Q: The target is a HIT domain-containing protein from the Patescibacteria group: MDDCIFCKIAKGEIPSDKVYEDDEVLAFLDISPKVPGHTLLIPKQHYPWFEDLPDELLDKVFRAAKRIAKDMKKDSSVGYVQVSVVGKDVPHAHVHLLPQKGISKASAL

The starting nanobody, numbered sequentially along its chain, is: QLQLVESGGGLVQAGGSMRLSCAASRNIDFYILGWHRQAPGKQRELVAKIIYTFPTYADSVKGRFTISRDNTKNTVYLQMNSLKVEDTAVYYCAARGLYERETYWGQGTQVTVSS

The two are predicted to dock like this:
Amino acid sequence: MDDCIFCKIAKGEIPSDKVYEDDEVLAFLDISPKVPGHTLLIPKQHYPWFEDLPDELLDKVFRAAKRIAKDMKKDSSVGYVQVSVVGKDVPHAHVHLLPQKGISKASAL
Amino acid sequence: QLQLVESGGGLVQAGGSMRLSCAASRNIDFYILGWHRQAPGKQRELVAKIIYTFPTYADSVKGRFTISRDNTKNTVYLQMNSLKVEDTAVYYCAARGLYERETYWGQGTQVTVSS
Repeated sequence: MDDCIFCKIAKGEIPSDKVYEDDEVLAFLDISPKVPGHTLLIPKQHYPWFEDLPDELLDKVFRAAKRIAKDMKKDSSVGYVQVSVVGKDVPHAHVHLLPQKGISKASAL
Repeated sequence: QLQLVESGGGLVQAGGSMRLSCAASRNIDFYILGWHRQAPGKQRELVAKIIYTFPTYADSVKGRFTISRDNTKNTVYLQMNSLKVEDTAVYYCAARGLYERETYWGQGTQVTVSS
């Protein structure tokens, strides 16, 4: 969609701070992060809502979410990763990944 | 604390090339790494940054400058080609953990491009 900001980001027409990319999905840092490292994960193809995703693309989006969350948790400052699908602000399916401070995997020492 | 030490600055003629290096005091795997510059009388501006393997450049340096990183040496580089007099500035290395708020800065290295 020519008017969709996430489509423009996926095409490279608007710059973004990428953290993961393959042929079908893109993840980038939110410019107004709720927490440090707040990441948006999108399919590159335009679907307005999460439930509009074809099953195969849905699988790829959430496999990427799992991968990114595991990478986030390698950093000792990340206790857990909140995964949220809200979607009302931009009509392009997107997943929020929010690395949260909490009981760190290293803090038990 | 993460410490950053720049090197490689100096005097170069317009049209020339120069490579800046920034050595980090510890592992940089989960850091956003960048180069900023401050010309006389100007505010500090981003020149280039890199997250994992994804670089971003200021429009004024695209096609001329290349940022890269060697995580095994804890080092980030800025290759500067086709240098112009307006590239004259103090260049600062910067690092911020992907999951942290604080930015660490180097002391800066002077780059002077003469015509």

A: All structures and binding effects here are computed predictions, with no experimental measurement behind them.

Q: What do the binder edits F54Y in CDR2 and L98F in CDR3 do?

A: Predicted binding is reduced. In the starting design, binder Phe54 rests against target Lys18, Val19, Tyr20 and Glu21, while binder Leu98 shares a backbone hydrogen bond with target Gly37. The variant cannot be placed reliably, so the cause is unclear. The start remains the baseline.

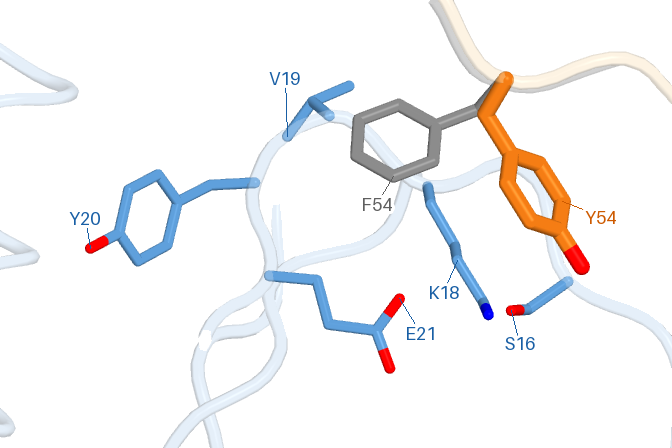
F54Y overlaid on the earlier pose near target Ser16 and Lys18 to Glu21, with the old side chain gray, the new orange and the target blue. Throughout, dashed lines are the polar contacts of just the one model drawn; a bond that most other predictions lack is treated as absent in the text.

Q: What about T56N in CDR2 with Y99D in CDR3?

A: Predicted affinity is higher, making this the baseline. Binder Thr56 only grazes target Ser16 and Asp17, whereas asparagine's amide hydrogen-bonds to the backbone of target Lys18. Binder Tyr99 lies against target Gly37, Met72, Asp75, Val78 and Pro99; the smaller aspartate meets Pro36 instead. The binder also shifts, losing contacts from its Phe30, Leu98 and Arg101 while its Asp29 bonds to the backbone of target Ser76. Neither edit can take sole credit.

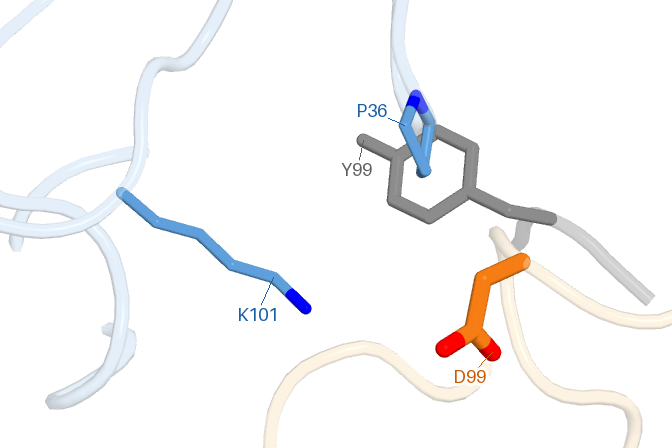
Y99D near target Pro36 and Lys101, with the old binder overlaid on the new pose.

Q: How does I32V in CDR1 fare with L98N?

A: This variant is less likely to bind, by the model. Binder Ile32 just brushes target Leu29, and binder Leu98 sits against target Leu29, Pro36 and Gly37. A polar amide may suit that nonpolar patch poorly in this pose, but no dependable structure emerges to check.

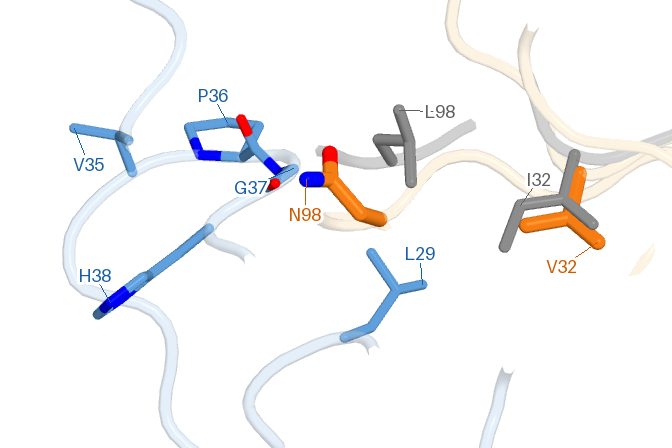
L98N and I32V overlaid on the earlier pose near target Leu29 and Val35 to His38.

Q: And L33M in CDR1, with G97S and L98F in CDR3?

A: The combination is computed to be favorable and is carried forward. Binder Phe98 covers the same patch as leucine, perhaps more fully with its broad ring. Binder positions 33 and 97 make no lasting contact before or after. Binder Tyr52 and Asn56 gain packing against target Asp71 and Lys18 respectively, and binder Asp29 leaves the like-charged target Asp75, losing its bond to target Ser76 too. Any of the edits could contribute.

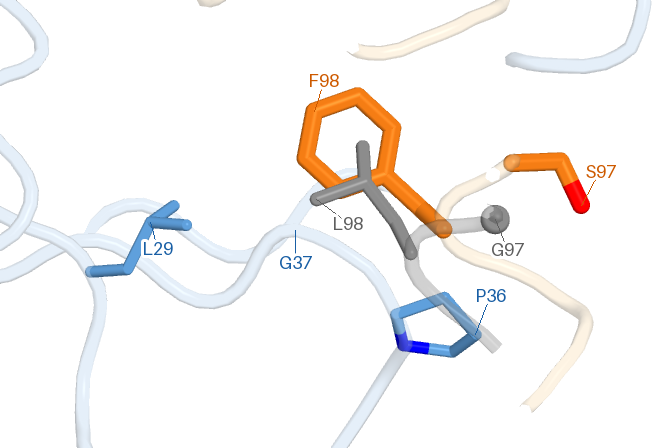
L98F and G97S beside target Leu29, Pro36 and Gly37.

Q: What happens with K49H and T53S, both in CDR2?

A: Predicted affinity is much lower. Binder Lys49 forms a salt bridge with target Asp17, which the shorter, mostly neutral histidine no longer touches steadily. Binder Ser53 keeps threonine's hydrogen bond to target Asp71 and adds a backbone one, so the missing bridge is the likelier cause. Binder Asp29 also returns beside target Asp75, and binder Asn56 loses its packing.

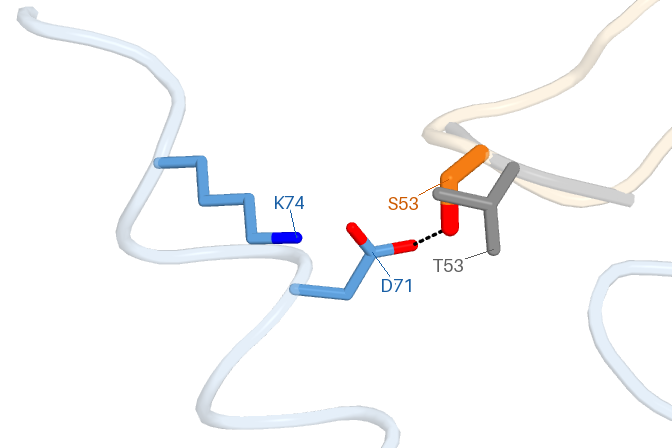
T53S with target Asp71 and Lys74.

Q: What does F54Y with N56S give?

A: Predicted binding is sharply reduced. Binder Tyr54 touches the same residues as phenylalanine, but binder Ser56 loses both the hydrogen bond and the packing with target Lys18. Serine may be too short, though a cost from tyrosine's hydroxyl cannot be excluded.

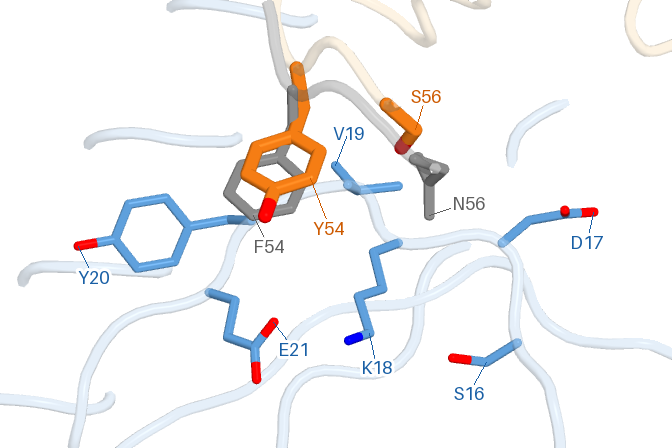
F54Y and N56S along target Ser16 to Glu21.

Q: Suppose the edits are I32Q, K49F and, also in CDR2, I51F?

A: They are computed to be strongly unfavorable, and no trustworthy pose results. Phenylalanine cannot supply the charge that binder Lys49 offers target Asp17. A second ring may crowd the spot where binder Ile51 fits against target Asp17 and Leu29, while glutamine makes the marginal binder position 32 polar.

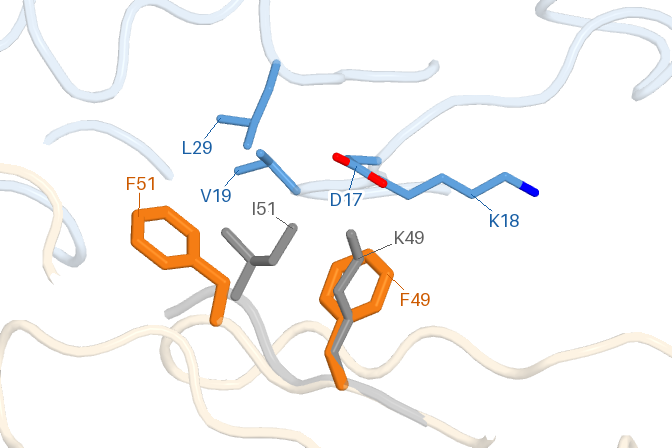
I51F and K49F overlaid on the earlier pose near target Asp17, Lys18, Val19 and Leu29.

Q: How about K49Y with Y52G in CDR2?

A: By the model, binding is far less likely. The salt-bridging lysine goes, and glycine removes the ring that binder Tyr52 lays against target Val19, Asp71 and Met72. Either loss could matter, but the variant's placement is uncertain.

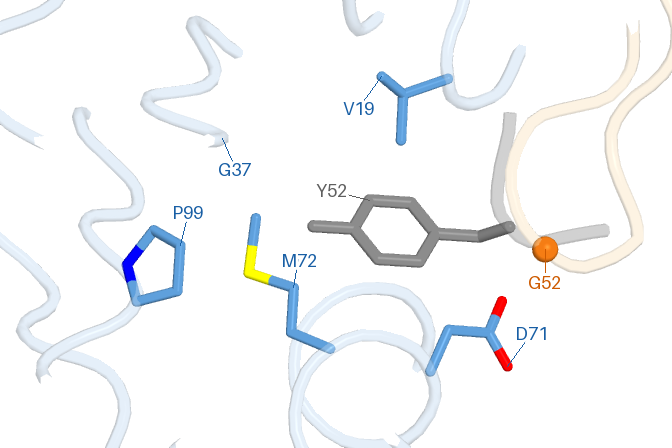
Y52G overlaid on the earlier pose near target Val19, Asp71 and Met72.

Q: What comes of pairing T53S with F98P?

A: Predicted affinity is far lower, with no reliable pose. In the baseline, binder Thr53 bonds to target Asp71 and binder Phe98 covers target Leu29, Pro36 and Gly37. Serine retains a hydroxyl, whereas proline removes the aromatic surface and restricts the backbone, possibly distorting CDR3.

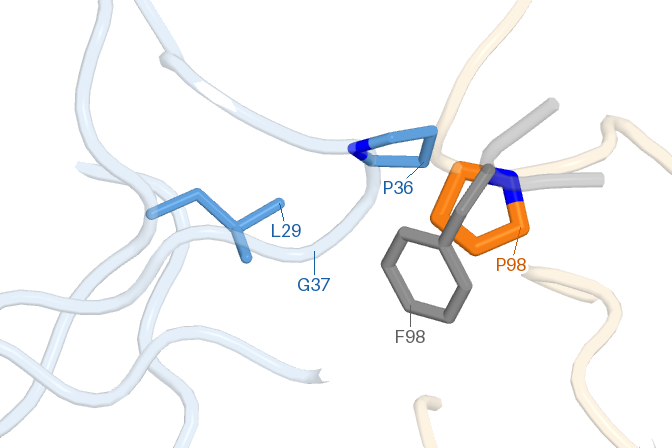
F98P overlaid on the earlier pose near target Leu29, Pro36 and Gly37.

Q: And a round with F98N and D99Y?

A: Predicted binding is reduced. In a shifted pose, binder Asn98 touches target Leu29 and Pro33 and bonds to the target backbone at Asp30, Gly37 and His38. Binder Tyr99 adds target Pro33 and Val35 to the Pro36 contact. Losses elsewhere may outweigh these gains: binder Asn56 gives up its hydrogen bond, binder Phe30 and Tyr52 lose packing, and binder Asp29 approaches target Asp75.

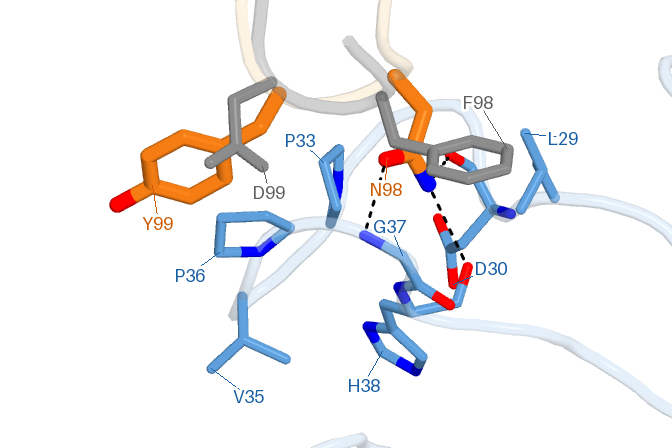
F98N and D99Y near target Leu29, Asp30, Pro33 and Val35 to His38, with the old binder overlaid on the new pose.

Q: How do F30T and I32T in CDR1 fare with K49S?

A: The set is computed to be highly unfavorable. Threonine removes the ring that binder Phe30 sets against target Asp75, and another replaces binder Ile32 at the edge of target Leu29. Binder Ser49 has no charge to pair with target Asp17, a plausible cost, although the pose is too uncertain to confirm it.

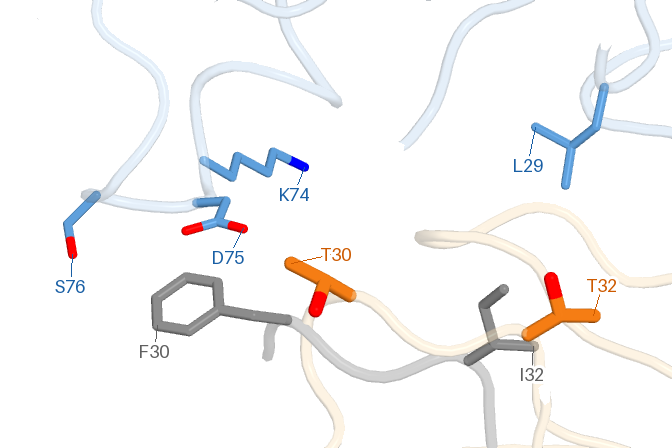
F30T and I32T near target Leu29, Lys74, Asp75 and Ser76.

Q: What about I28A in CDR1 with T53S?

A: Predicted binding is improved, and this becomes the baseline. Binder Ser53 holds target Asp71 with an added backbone hydrogen bond, while binder position 28 has no stable contact either way. As the pose moves, binder Tyr31 gains target Pro36, and binder Asp29 settles by target Ser77 and Asp75; the binder's Phe30, Tyr52 and Phe98 each lose some packing. T53S also appears in unfavorable rounds, so its companions seem to matter.

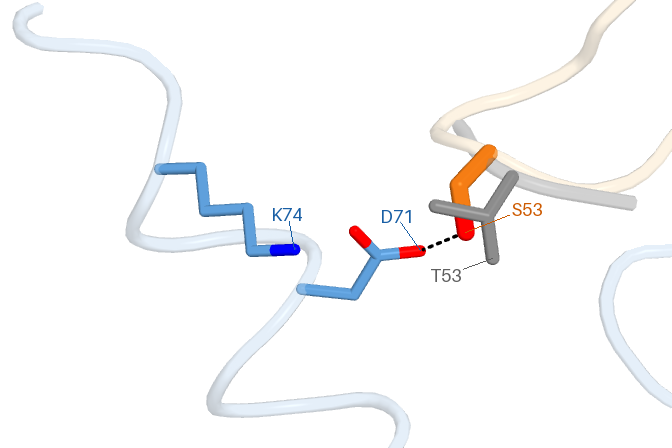
T53S beside target Asp71 and Lys74.

Q: What follows from Y31Q in CDR1 with K49A and I51L?

A: The model makes this variant much less likely to bind. Binder Tyr31 lays its ring on target Pro36 and Gly37, a surface glutamine may cover poorly. Alanine cannot bridge to target Asp17, and leucine changes the shape that binder Ile51 presents to target Asp17 and Leu29. Without a credible pose, these remain possible causes.

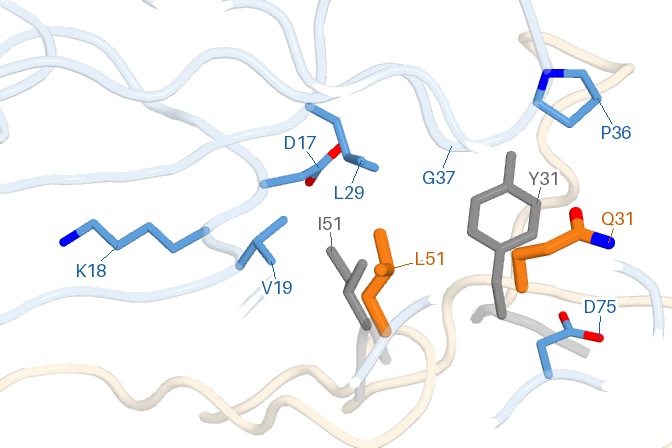
I51L and Y31Q near target Asp17, Leu29, Pro36 and Gly37.

Q: And F98N with T103D, both in CDR3?

A: Predicted affinity is higher, and both edits join the baseline. Since the last shift in pose, binder Phe98 lies against target Pro36, Asp75, Val78 and Pro99. Asparagine trades that packing for a hydrogen bond to target Asp75, and this acidic neighbor may explain why an amide fares better here than in earlier rounds. Binder position 103 has no consistent contact either way, yet its edit could contribute. Binder Tyr52 loses its contacts with target Val19 and Gly37.

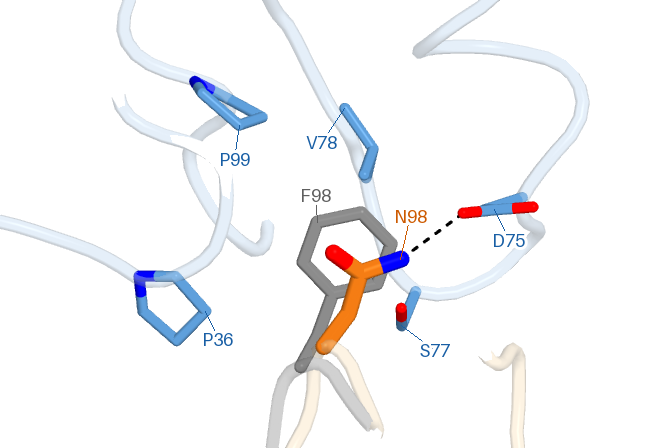
F98N among target Pro36, Asp75, Ser77, Val78 and Pro99.

Q: What do Y31K and N98H do?

A: Predicted binding is greatly reduced. Binder His98 keeps the bond to target Asp75 and adds packing there and on target Val78 and Pro99. Binder Lys31, however, only skims target Pro36 and Gly37, which tyrosine covers. Binder Asp29 also loses its bond to the backbone of target Ser77, and binder Asp99 its salt bridge with target Lys101. These losses probably outweigh the added packing.

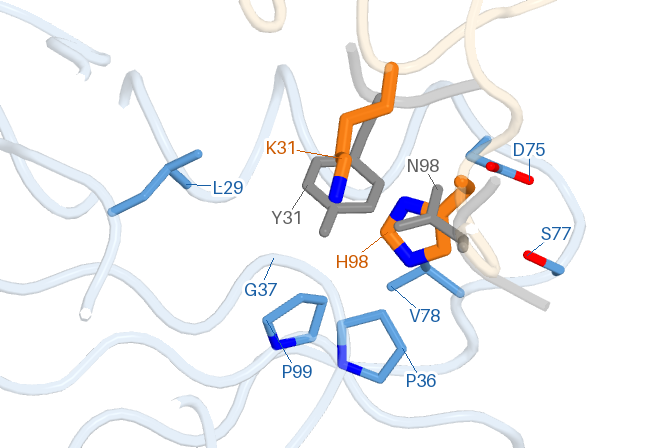
N98H and Y31K near target Pro36, Gly37, Asp75, Val78 and Pro99.

Q: How does a round of K49R, Y52L and N98R turn out?

A: Predicted affinity is much lower. Binder Arg49 keeps the bridge to target Asp17, and binder Leu52 touches target Val19 as well as Met72. Binder Arg98 gives up target Asp75 for bonds to target Ser77 and the backbone of Pro36 and Pro99, plus extra packing. Binder Asp29 again loses its bond to target Ser77, but the contacts do not clearly explain so large a drop.

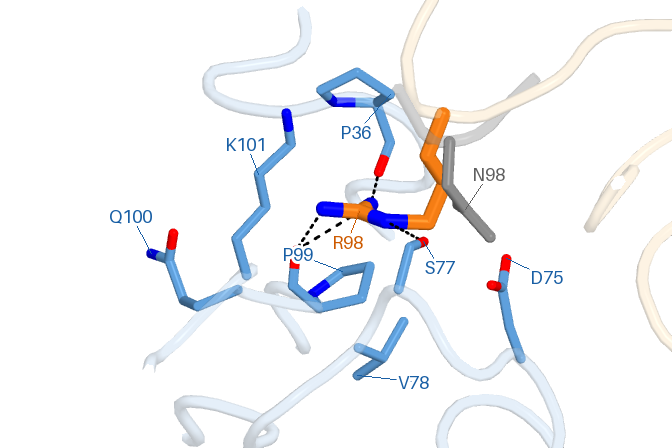
N98R among target Pro36, Asp75, Ser77, Val78 and Pro99 to Lys101.

Q: Which design is best overall?

A: The one carrying I28A, L33M, T53S, T56N, G97S, L98N, Y99D and T103D. Its predicted affinity is far higher than the start's, and its interface is modelled with confidence. Its sequence is: QLQLVESGGGLVQAGGSMRLSCAASRNADFYIMGWHRQAPGKQRELVAKIIYSFPNYADSVKGRFTISRDNTKNTVYLQMNSLKVEDTAVYYCAARSNDEREDYWGQGTQVTVSS

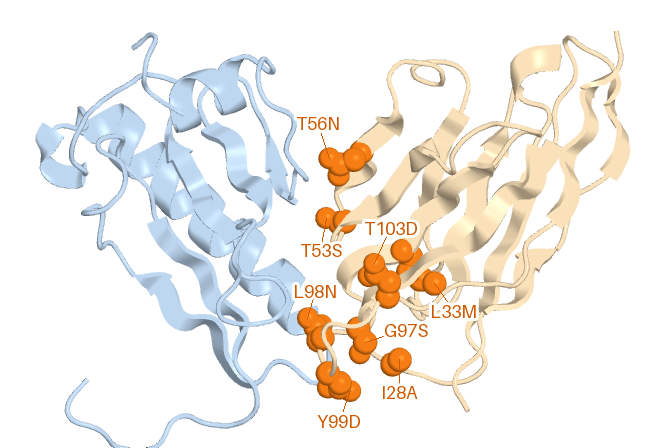
The final complex, with the target pale blue, the binder pale orange and side chains that differ from the start as orange spheres.

Q: What does this target want from a binder?

A: The predictions favor an interface anchored by CDR2. Binder Lys49 supplies a positive charge for target Asp17, Ile51 a nonpolar contact for target Leu29, and Asn56 an amide for the backbone of target Lys18. The rings of binder Tyr52 and Phe54 cover target Met72 and the Lys18 to Glu21 stretch respectively, and the small, polar binder Ser53 bonds to target Asp71.

Beyond that loop, they favor a ring at binder position 31 over target Pro36 and Gly37 and, in the final pose, an amide at binder position 98 for target Asp75 and an acid at binder position 99 for target Lys101. Binder Asp29 bonds to target Ser76 and Ser77 despite the nearby charge of target Asp75, which pairs with the binder's framework Lys73.

They disfavor every variant that replaces binder Lys49, along with those that remove the binder's ring at 31 or 52, shorten its Asn56, or put tyrosine at its position 54 or proline at 98. Each of those edits comes with others, so its individual cost is an inference. More contacts alone do not ensure higher predicted affinity, and the best choice at binder position 98 appears to depend on the pose.